Interviewer: A glutamate on one of the target's strands sits within reach of several binder arginines. What are these two proteins?

Designer: The target is the archaeal 50S ribosomal protein L14e, and the binder is a nanobody. Every structure and outcome here is a computer prediction, with no laboratory measurement behind it.

Interviewer: I have both chains, numbered sequentially without any antibody scheme.

Target: MASIEVGRVCVKTAGREAGEKCVIIELIDENFVEVVGGSVKNRRCNISHLEPLEETLDVSGDVEAIKKDLESL

Starting design: EVQLVESGGGLVQPGGSLRLSCAASGVTLTIRMVGWFRQAPGKGREFVATHVSRNGVVRTNYADSVKGRFTISRDNAGNSVYLQMNSLRAEDTAVYYCLFLLIRGSSLLNVDTYWGQGTQVTVSS

Co-folded model of the target and the binder:
Amino acid sequence: MASIEVGRVCVKTAGREAGEKCVIIELIDENFVEVVGGSVKNRRCNISHLEPLEETLDVSGDVEAIKKDLESL
Amino acid sequence: EVQLVESGGGLVQPGGSLRLSCAASGVTLTIRMVGWFRQAPGKGREFVATHVSRNGVVRTNYADSVKGRFTISRDNAGNSVYLQMNSLRAEDTAVYYCLFLLIRGSSLLNVDTYWGQGTQVTVSS
């Protein structure tokens, strides 16, 4: 089972960006994480609005490297 | 080639109901997520609902404006998604678009997103 963790690739399941891929870069609290992905800036995202996928990415690089890796998937 | 065809739109009085359908053809990949968006004249595209299925677990999400009135569902046999719209209001008037997200296999992330061409829903007395 895919878990909510730093590096987890997800799909957003609600809001204007539903259907877009993202990757978790920070766990904020029990309900929120910070994500990078799609055409939008990093932002807080409610975990209930994410569907975790099987893949993970190395998120130790800068945001642009992370976005490039995500797009290559 | 994947193709999506929406149907079920039309003119309905306030308080009425409609059921939208979106059928996919040419699908050879696992459909992970299906959804509906809508766009009213002069406004941006608005999220309506999504249905996500993974390992037999289904999760649905709805925009606050449609919760309790709209229900998204899916027919696995026909690769179809539905939007049951009850208690319709004038503000629900829009072109409704279906969305399919396909993922190839479990070991590779190959996400393809497809949009339908839209079906008009008009709620008017």

How do they meet?

Designer: That glutamate is the target's E51, which forms salt bridges with the binder's R32, R54 and R59. Nearby, the binder's M33, F37, F47, T50, V52 and N61 cover the target loop from T13 to A18. The binder's CDR3 reaches the target's V11, K21 and E55, among others.

Interviewer: I'll name each swap by its binder position. What happens with R54Y in CDR2 and L101N in CDR3?

Designer: Predicted binding is far weaker, so the starting design remains the running best. R54 pairs with the target's E51 and L101 rests against its V11, but the variant cannot be placed reliably. Losing either the charge or the nonpolar contact could be responsible.

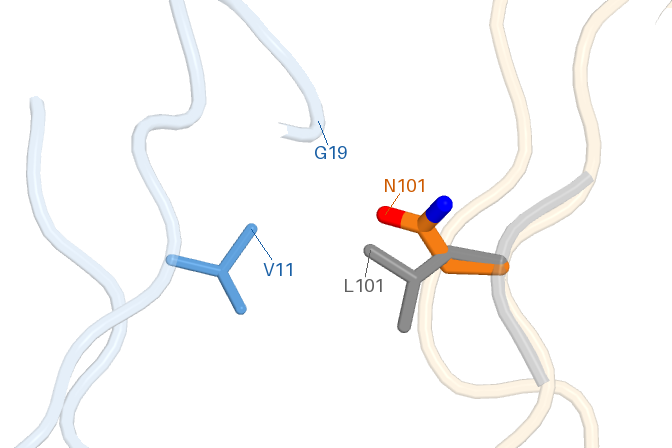
L101N overlaid on the earlier pose near target V11 and G19, with the old side chain gray, the new one orange and target residues blue. Throughout, dashed lines are the polar contacts of just the one model drawn; a bond that most other predictions lack is treated as absent in the text.

Interviewer: What about V111N and T113F, both in CDR3?

Designer: That variant ranks lower. V111 lies against the target's K21, T113 grazes its G19, and the new pose is uncertain. Asparagine may suit the lysine's hydrocarbon stem poorly, or phenylalanine may be too bulky.

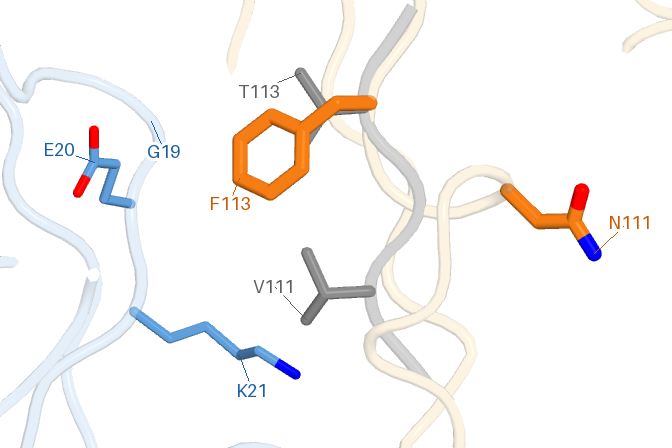
T113F and V111N overlaid on the earlier pose beside target G19, E20 and K21.

Interviewer: And R54H with V111L?

Designer: Computed binding goes up, and both swaps enter the running best. H54 gives up the salt bridge and only brushes the target's E51, while L111 keeps its contact with K21 and reaches L53. The binder's R32 also gains a hydrogen bond to the backbone of the target's P52. Perhaps the arginines around E51 are less crowded, though neither swap can take the credit alone.

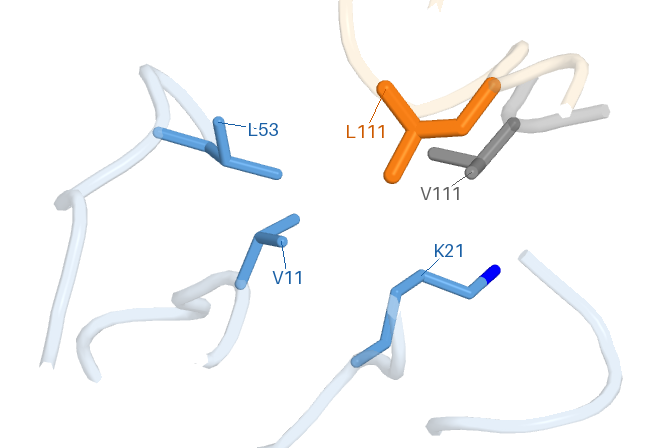
V111L with target V11, K21 and L53.

Interviewer: How does L109S fare in CDR3?

Designer: It ranks about level, so leucine stays. L109 touches the target's V9, E55 and L73, whereas serine contacts only E55 and hydrogen bonds to it. The polar bond may offset the lost nonpolar contact.

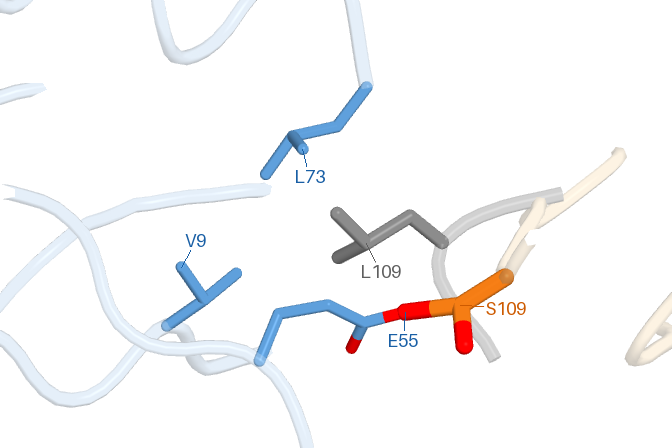
L109S with target V9, E55 and L73.

Interviewer: What do L29G in CDR1 and L99F in CDR3 do?

Designer: The variant comes out ahead in the prediction and becomes the running best. Position 29 makes no lasting contact with the target as either residue. L99 makes none either, but F99 just reaches the target's A18 and G19. A ring might fit well against such small residues, or glycine might relax CDR1, but these faint contacts don't settle it.

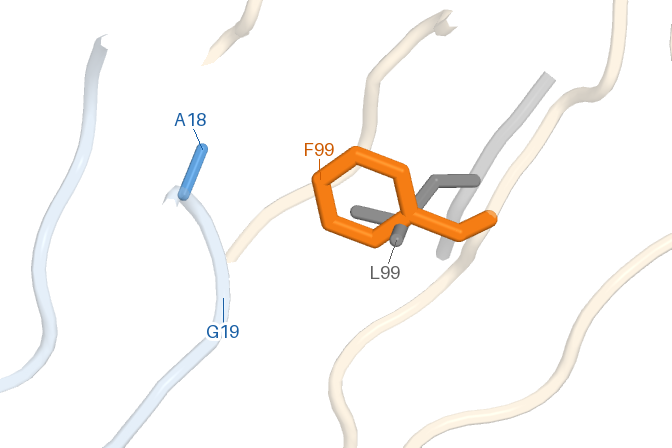
L99F with target A18 and G19.

Interviewer: What about R32N in CDR1, along with L101Y?

Designer: It is far inferior by the score, and no dependable pose emerges. In the running best, R32 engages the target's E51 and P52, and L101 meets its V11. Asparagine lacks arginine's reach and charge, while tyrosine may crowd V11, so either could be at fault.

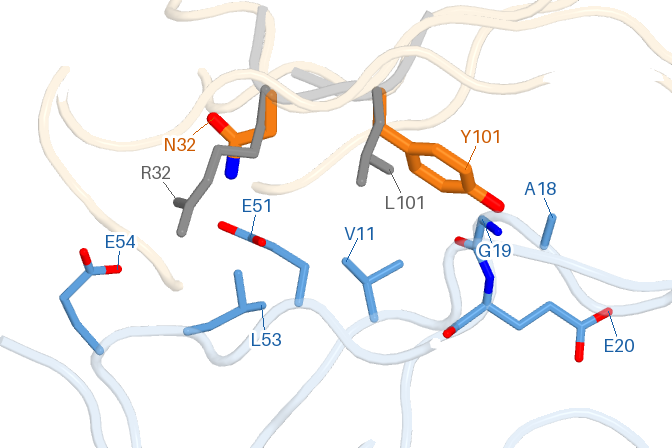
R32N and L101Y overlaid on the earlier pose, with target residues including V11, G19, E51 and L53.

Interviewer: And T50N in CDR2 with L101V?

Designer: Computed binding drops sharply, leaving the pose unresolved. T50 nestles against the target's T13 and hydrogen bonds to its backbone, a geometry asparagine may not reproduce. Valine keeps position 101 nonpolar but might fall short of the target's V11.

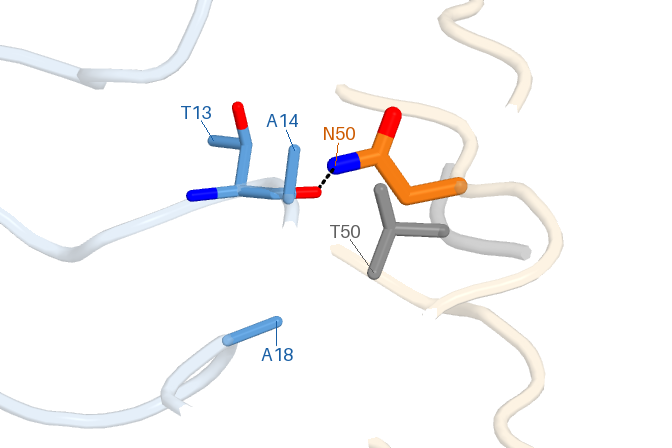
T50N with target T13, A14 and A18.

Interviewer: How about R32I with R59K in CDR2?

Designer: Predicted binding is about unchanged, and neither swap is kept. I32 loses the bonds to the target's E51 and P52 and only skims L53. K59 retains the salt bridge to E51 but drops arginine's hydrogen bonds to the backbone of the target's S48 and L50. Meanwhile, the binder's H54 settles against E51 and hydrogen bonds to it, which may partly compensate.

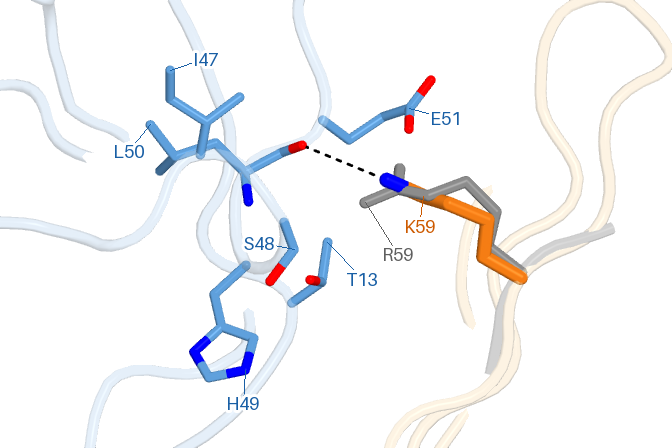
R59K with target residues including S48, L50 and E51.

Interviewer: What does S107A do in CDR3?

Designer: The prediction is essentially a tie, so serine remains. Neither side chain holds on to the target, which suggests the hydroxyl adds little.

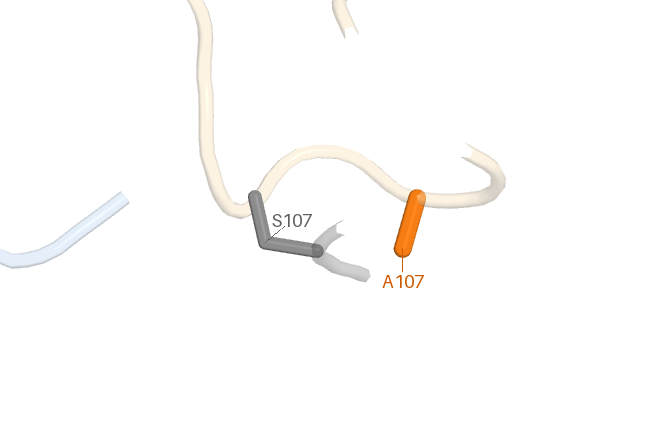
S107A, with the old binder overlaid on the new pose and no target residue close enough to draw.

Interviewer: And R32S alone?

Designer: It comes out behind in the prediction. Serine loses arginine's bonds to the target's E51 and P52 and makes no lasting contact of its own. The binder's L101 shifts from the target's V11 to G19, and L111 leaves L53. H54 again hydrogen bonds to E51, so that bond evidently doesn't guarantee compensation.

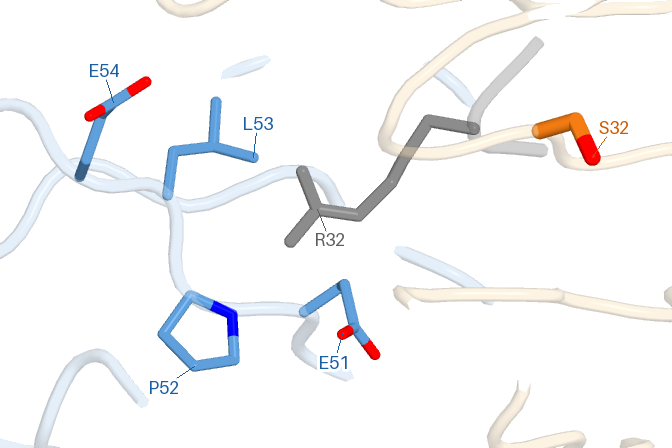
R32S with target E51, P52, L53 and E54.

Interviewer: What happens with F99Y and L109F?

Designer: Predicted binding is weaker. Y99 sits more firmly against the target's G19 than phenylalanine does, but no longer reaches A18. F109 keeps leucine's contacts with the target's L53 and E55 while losing V9, and the binder's M33 picks up V11. This mix of gains and losses doesn't clearly explain the decline.

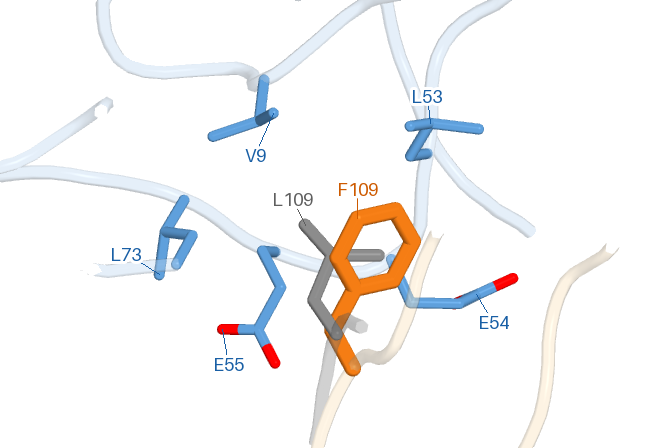
L109F with target V9, L53, E54, E55 and L73.

Interviewer: And F99I with L108F, also in CDR3?

Designer: This variant ranks lower than the running best. I99 still grazes the target's A18 but loses G19. F108 lies against the target's E54 and E55, where leucine only brushes E55. A nonpolar ring may gain little beside acidic side chains, or the ring at 99 may be missed.

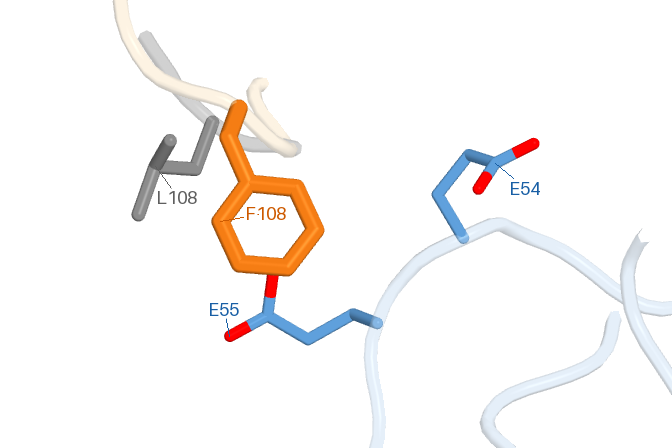
L108F with target E54 and E55.

Interviewer: How does R32H do?

Designer: Computed binding goes down a long way. Histidine still touches the target's E51, but the salt bridge and the bond to P52 are gone, as you might expect from a shorter, mostly neutral side chain. The binder's H54 hydrogen bonds to E51, and L111 loses the target's L53. Lost charge can't be the whole story, because the variant with I32 and K59 holds level. The contacts don't explain why histidine costs so much.

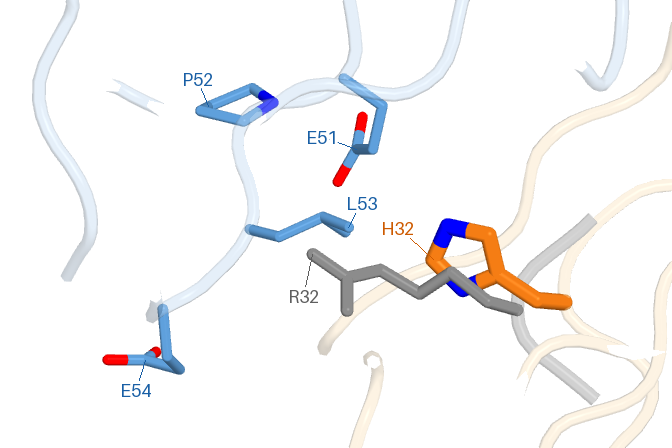
R32H with target E51, P52, L53 and E54.

Interviewer: What about T50D with L101G?

Designer: It falls far behind in the prediction, with no trustworthy pose. Aspartate would put a negative charge where threonine fits against the target's T13 and bonds to its backbone. Glycine removes the side chain that meets the target's V11. Either change could plausibly be costly.

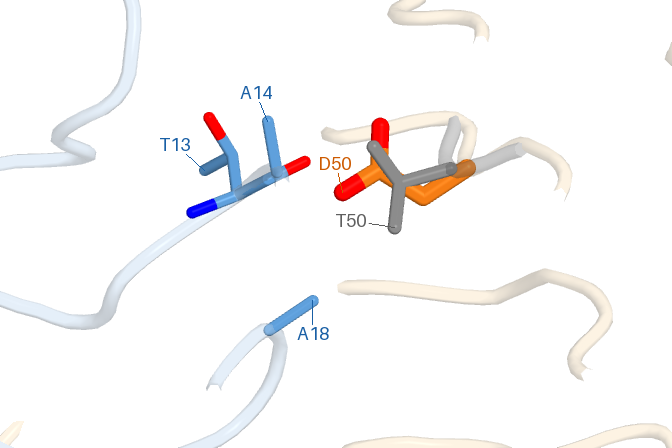
T50D overlaid on the earlier pose near target T13, A14 and A18.

Interviewer: And V52S in CDR2?

Designer: Predicted binding is much weaker, and the binder's placement becomes uncertain. V52 touches both T13 and E51 on the target, linking the loop to the strand. Serine is smaller and polar, so I infer that valine's nonpolar bulk matters there. With a single swap, the loss can be traced to this position.

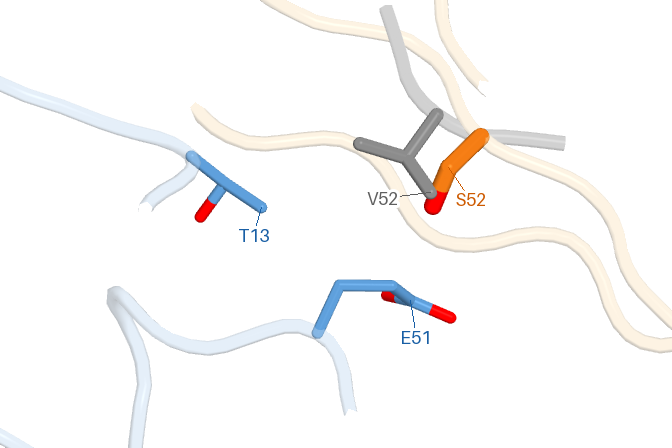
V52S with target T13 and E51.

Interviewer: What comes of M33S in CDR1 with L108Y?

Designer: The variant ranks far lower and has no reliable pose. M33 leans on the target's T13, while L108 only skims its E55. Shortening the methionine may leave a gap beside T13, though I can't rule out an effect of the tyrosine.

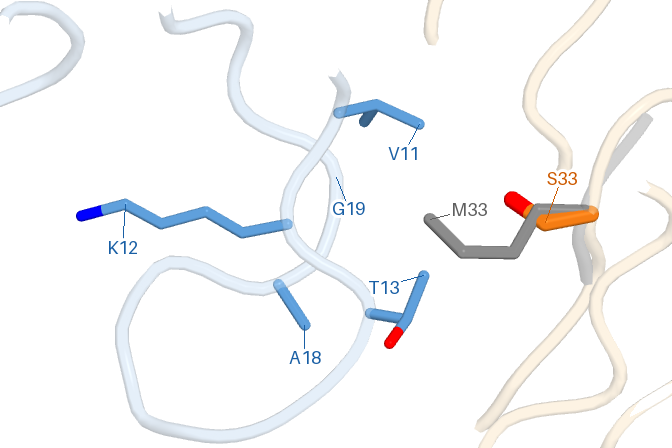
M33S overlaid on the earlier pose, with target residues including V11, K12 and T13.

Interviewer: And R32K with V52P?

Designer: It is greatly inferior by the score, and its pose is doubtful. Lysine keeps the charge but may not bond to the target's E51 and P52 together as arginine does. Proline replaces the valine between the target's T13 and E51 and could distort the binder's backbone. The two effects can't be separated.

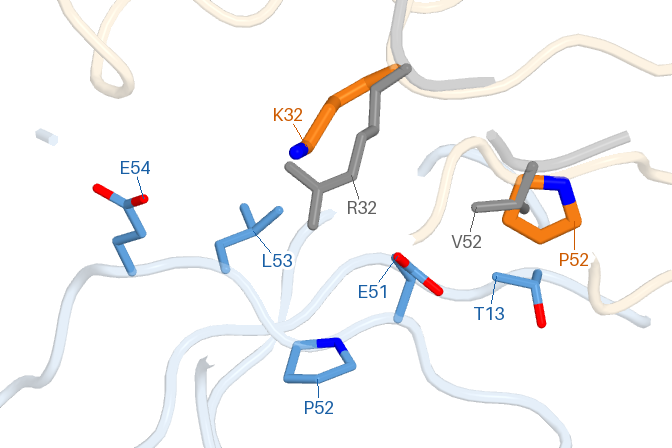
R32K and V52P with target residues including T13, E51 and P52.

Interviewer: What does L111V do?

Designer: Predicted binding is stronger, making this the running best. Valine, the starting residue, keeps the contact with the target's K21 and gives up L53, while the binder's L101 adds a contact with the target's G19. The smaller side chain may let CDR3 settle more closely. This also hints that R54H drives the earlier paired gain, although positions 29 and 99 now differ too.

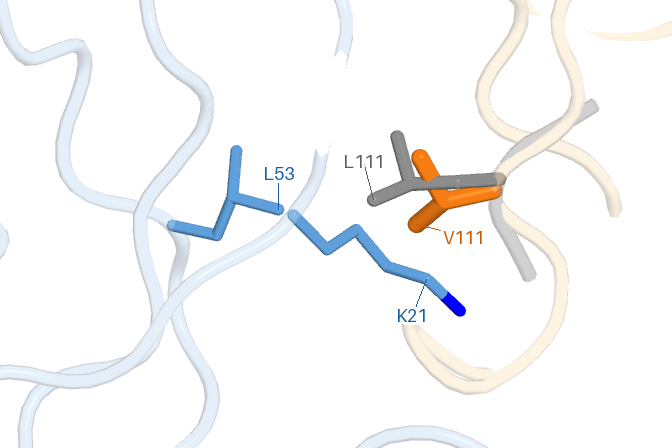
L111V with target K21 and L53.

Interviewer: And L108I?

Designer: Computed binding holds about steady, so leucine stays. Neither side chain keeps a consistent contact with the target here, which would explain why exchanging such similar residues matters little.

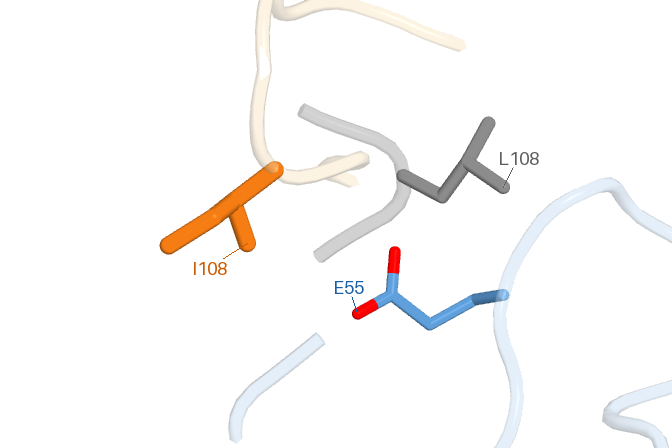
L108I near target E55, with the old binder overlaid on the new pose.

Interviewer: Which design is best overall?

Designer: The one carrying L29G, R54H and L99F, with valine restored at 111. It ranks far higher than the start, and its predicted interface is moderately confident.

Final design: EVQLVESGGGLVQPGGSLRLSCAASGVTGTIRMVGWFRQAPGKGREFVATHVSHNGVVRTNYADSVKGRFTISRDNAGNSVYLQMNSLRAEDTAVYYCFFLLIRGSSLLNVDTYWGQGTQVTVSS

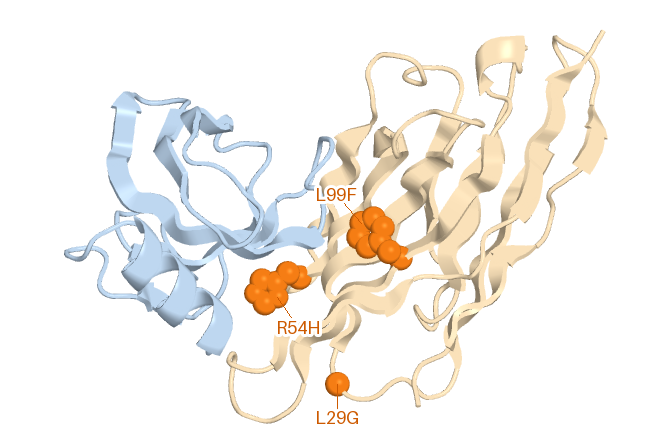
The whole final complex, with the target pale blue, the binder pale orange and side chains that differ from the start as orange spheres.

Interviewer: So what does this target want from a binder?

Designer: The predictions favor positive charge at the target's E51, supplied by the binder's R32 and R59, which also bond to the neighboring backbone. Arginine at 54 appears dispensable. Serine or histidine at 32 is best avoided, although isoleucine is tolerated alongside K59.

At the target's T13, they favor a compact nonpolar V52 over serine. They also support keeping T50 for its backbone hydrogen bond and M33 for its nonpolar contact, though those positions change only in pairs. The binder's F37, F47 and N61 cover the same loop but go untested.

In CDR3, the favored arrangement has leucine at 101 against the target's V11 and G19, phenylalanine at 99, and valine rather than leucine at 111 against K21. Every variant replacing L101 ranks far lower, always with a second swap present. Positions 107 to 109 accept the modest swaps tried, but variants with an aromatic ring at 108 or 109, again paired, rank lower. The predictions favor preserving the fit around T13 and E51 over simply adding bulk.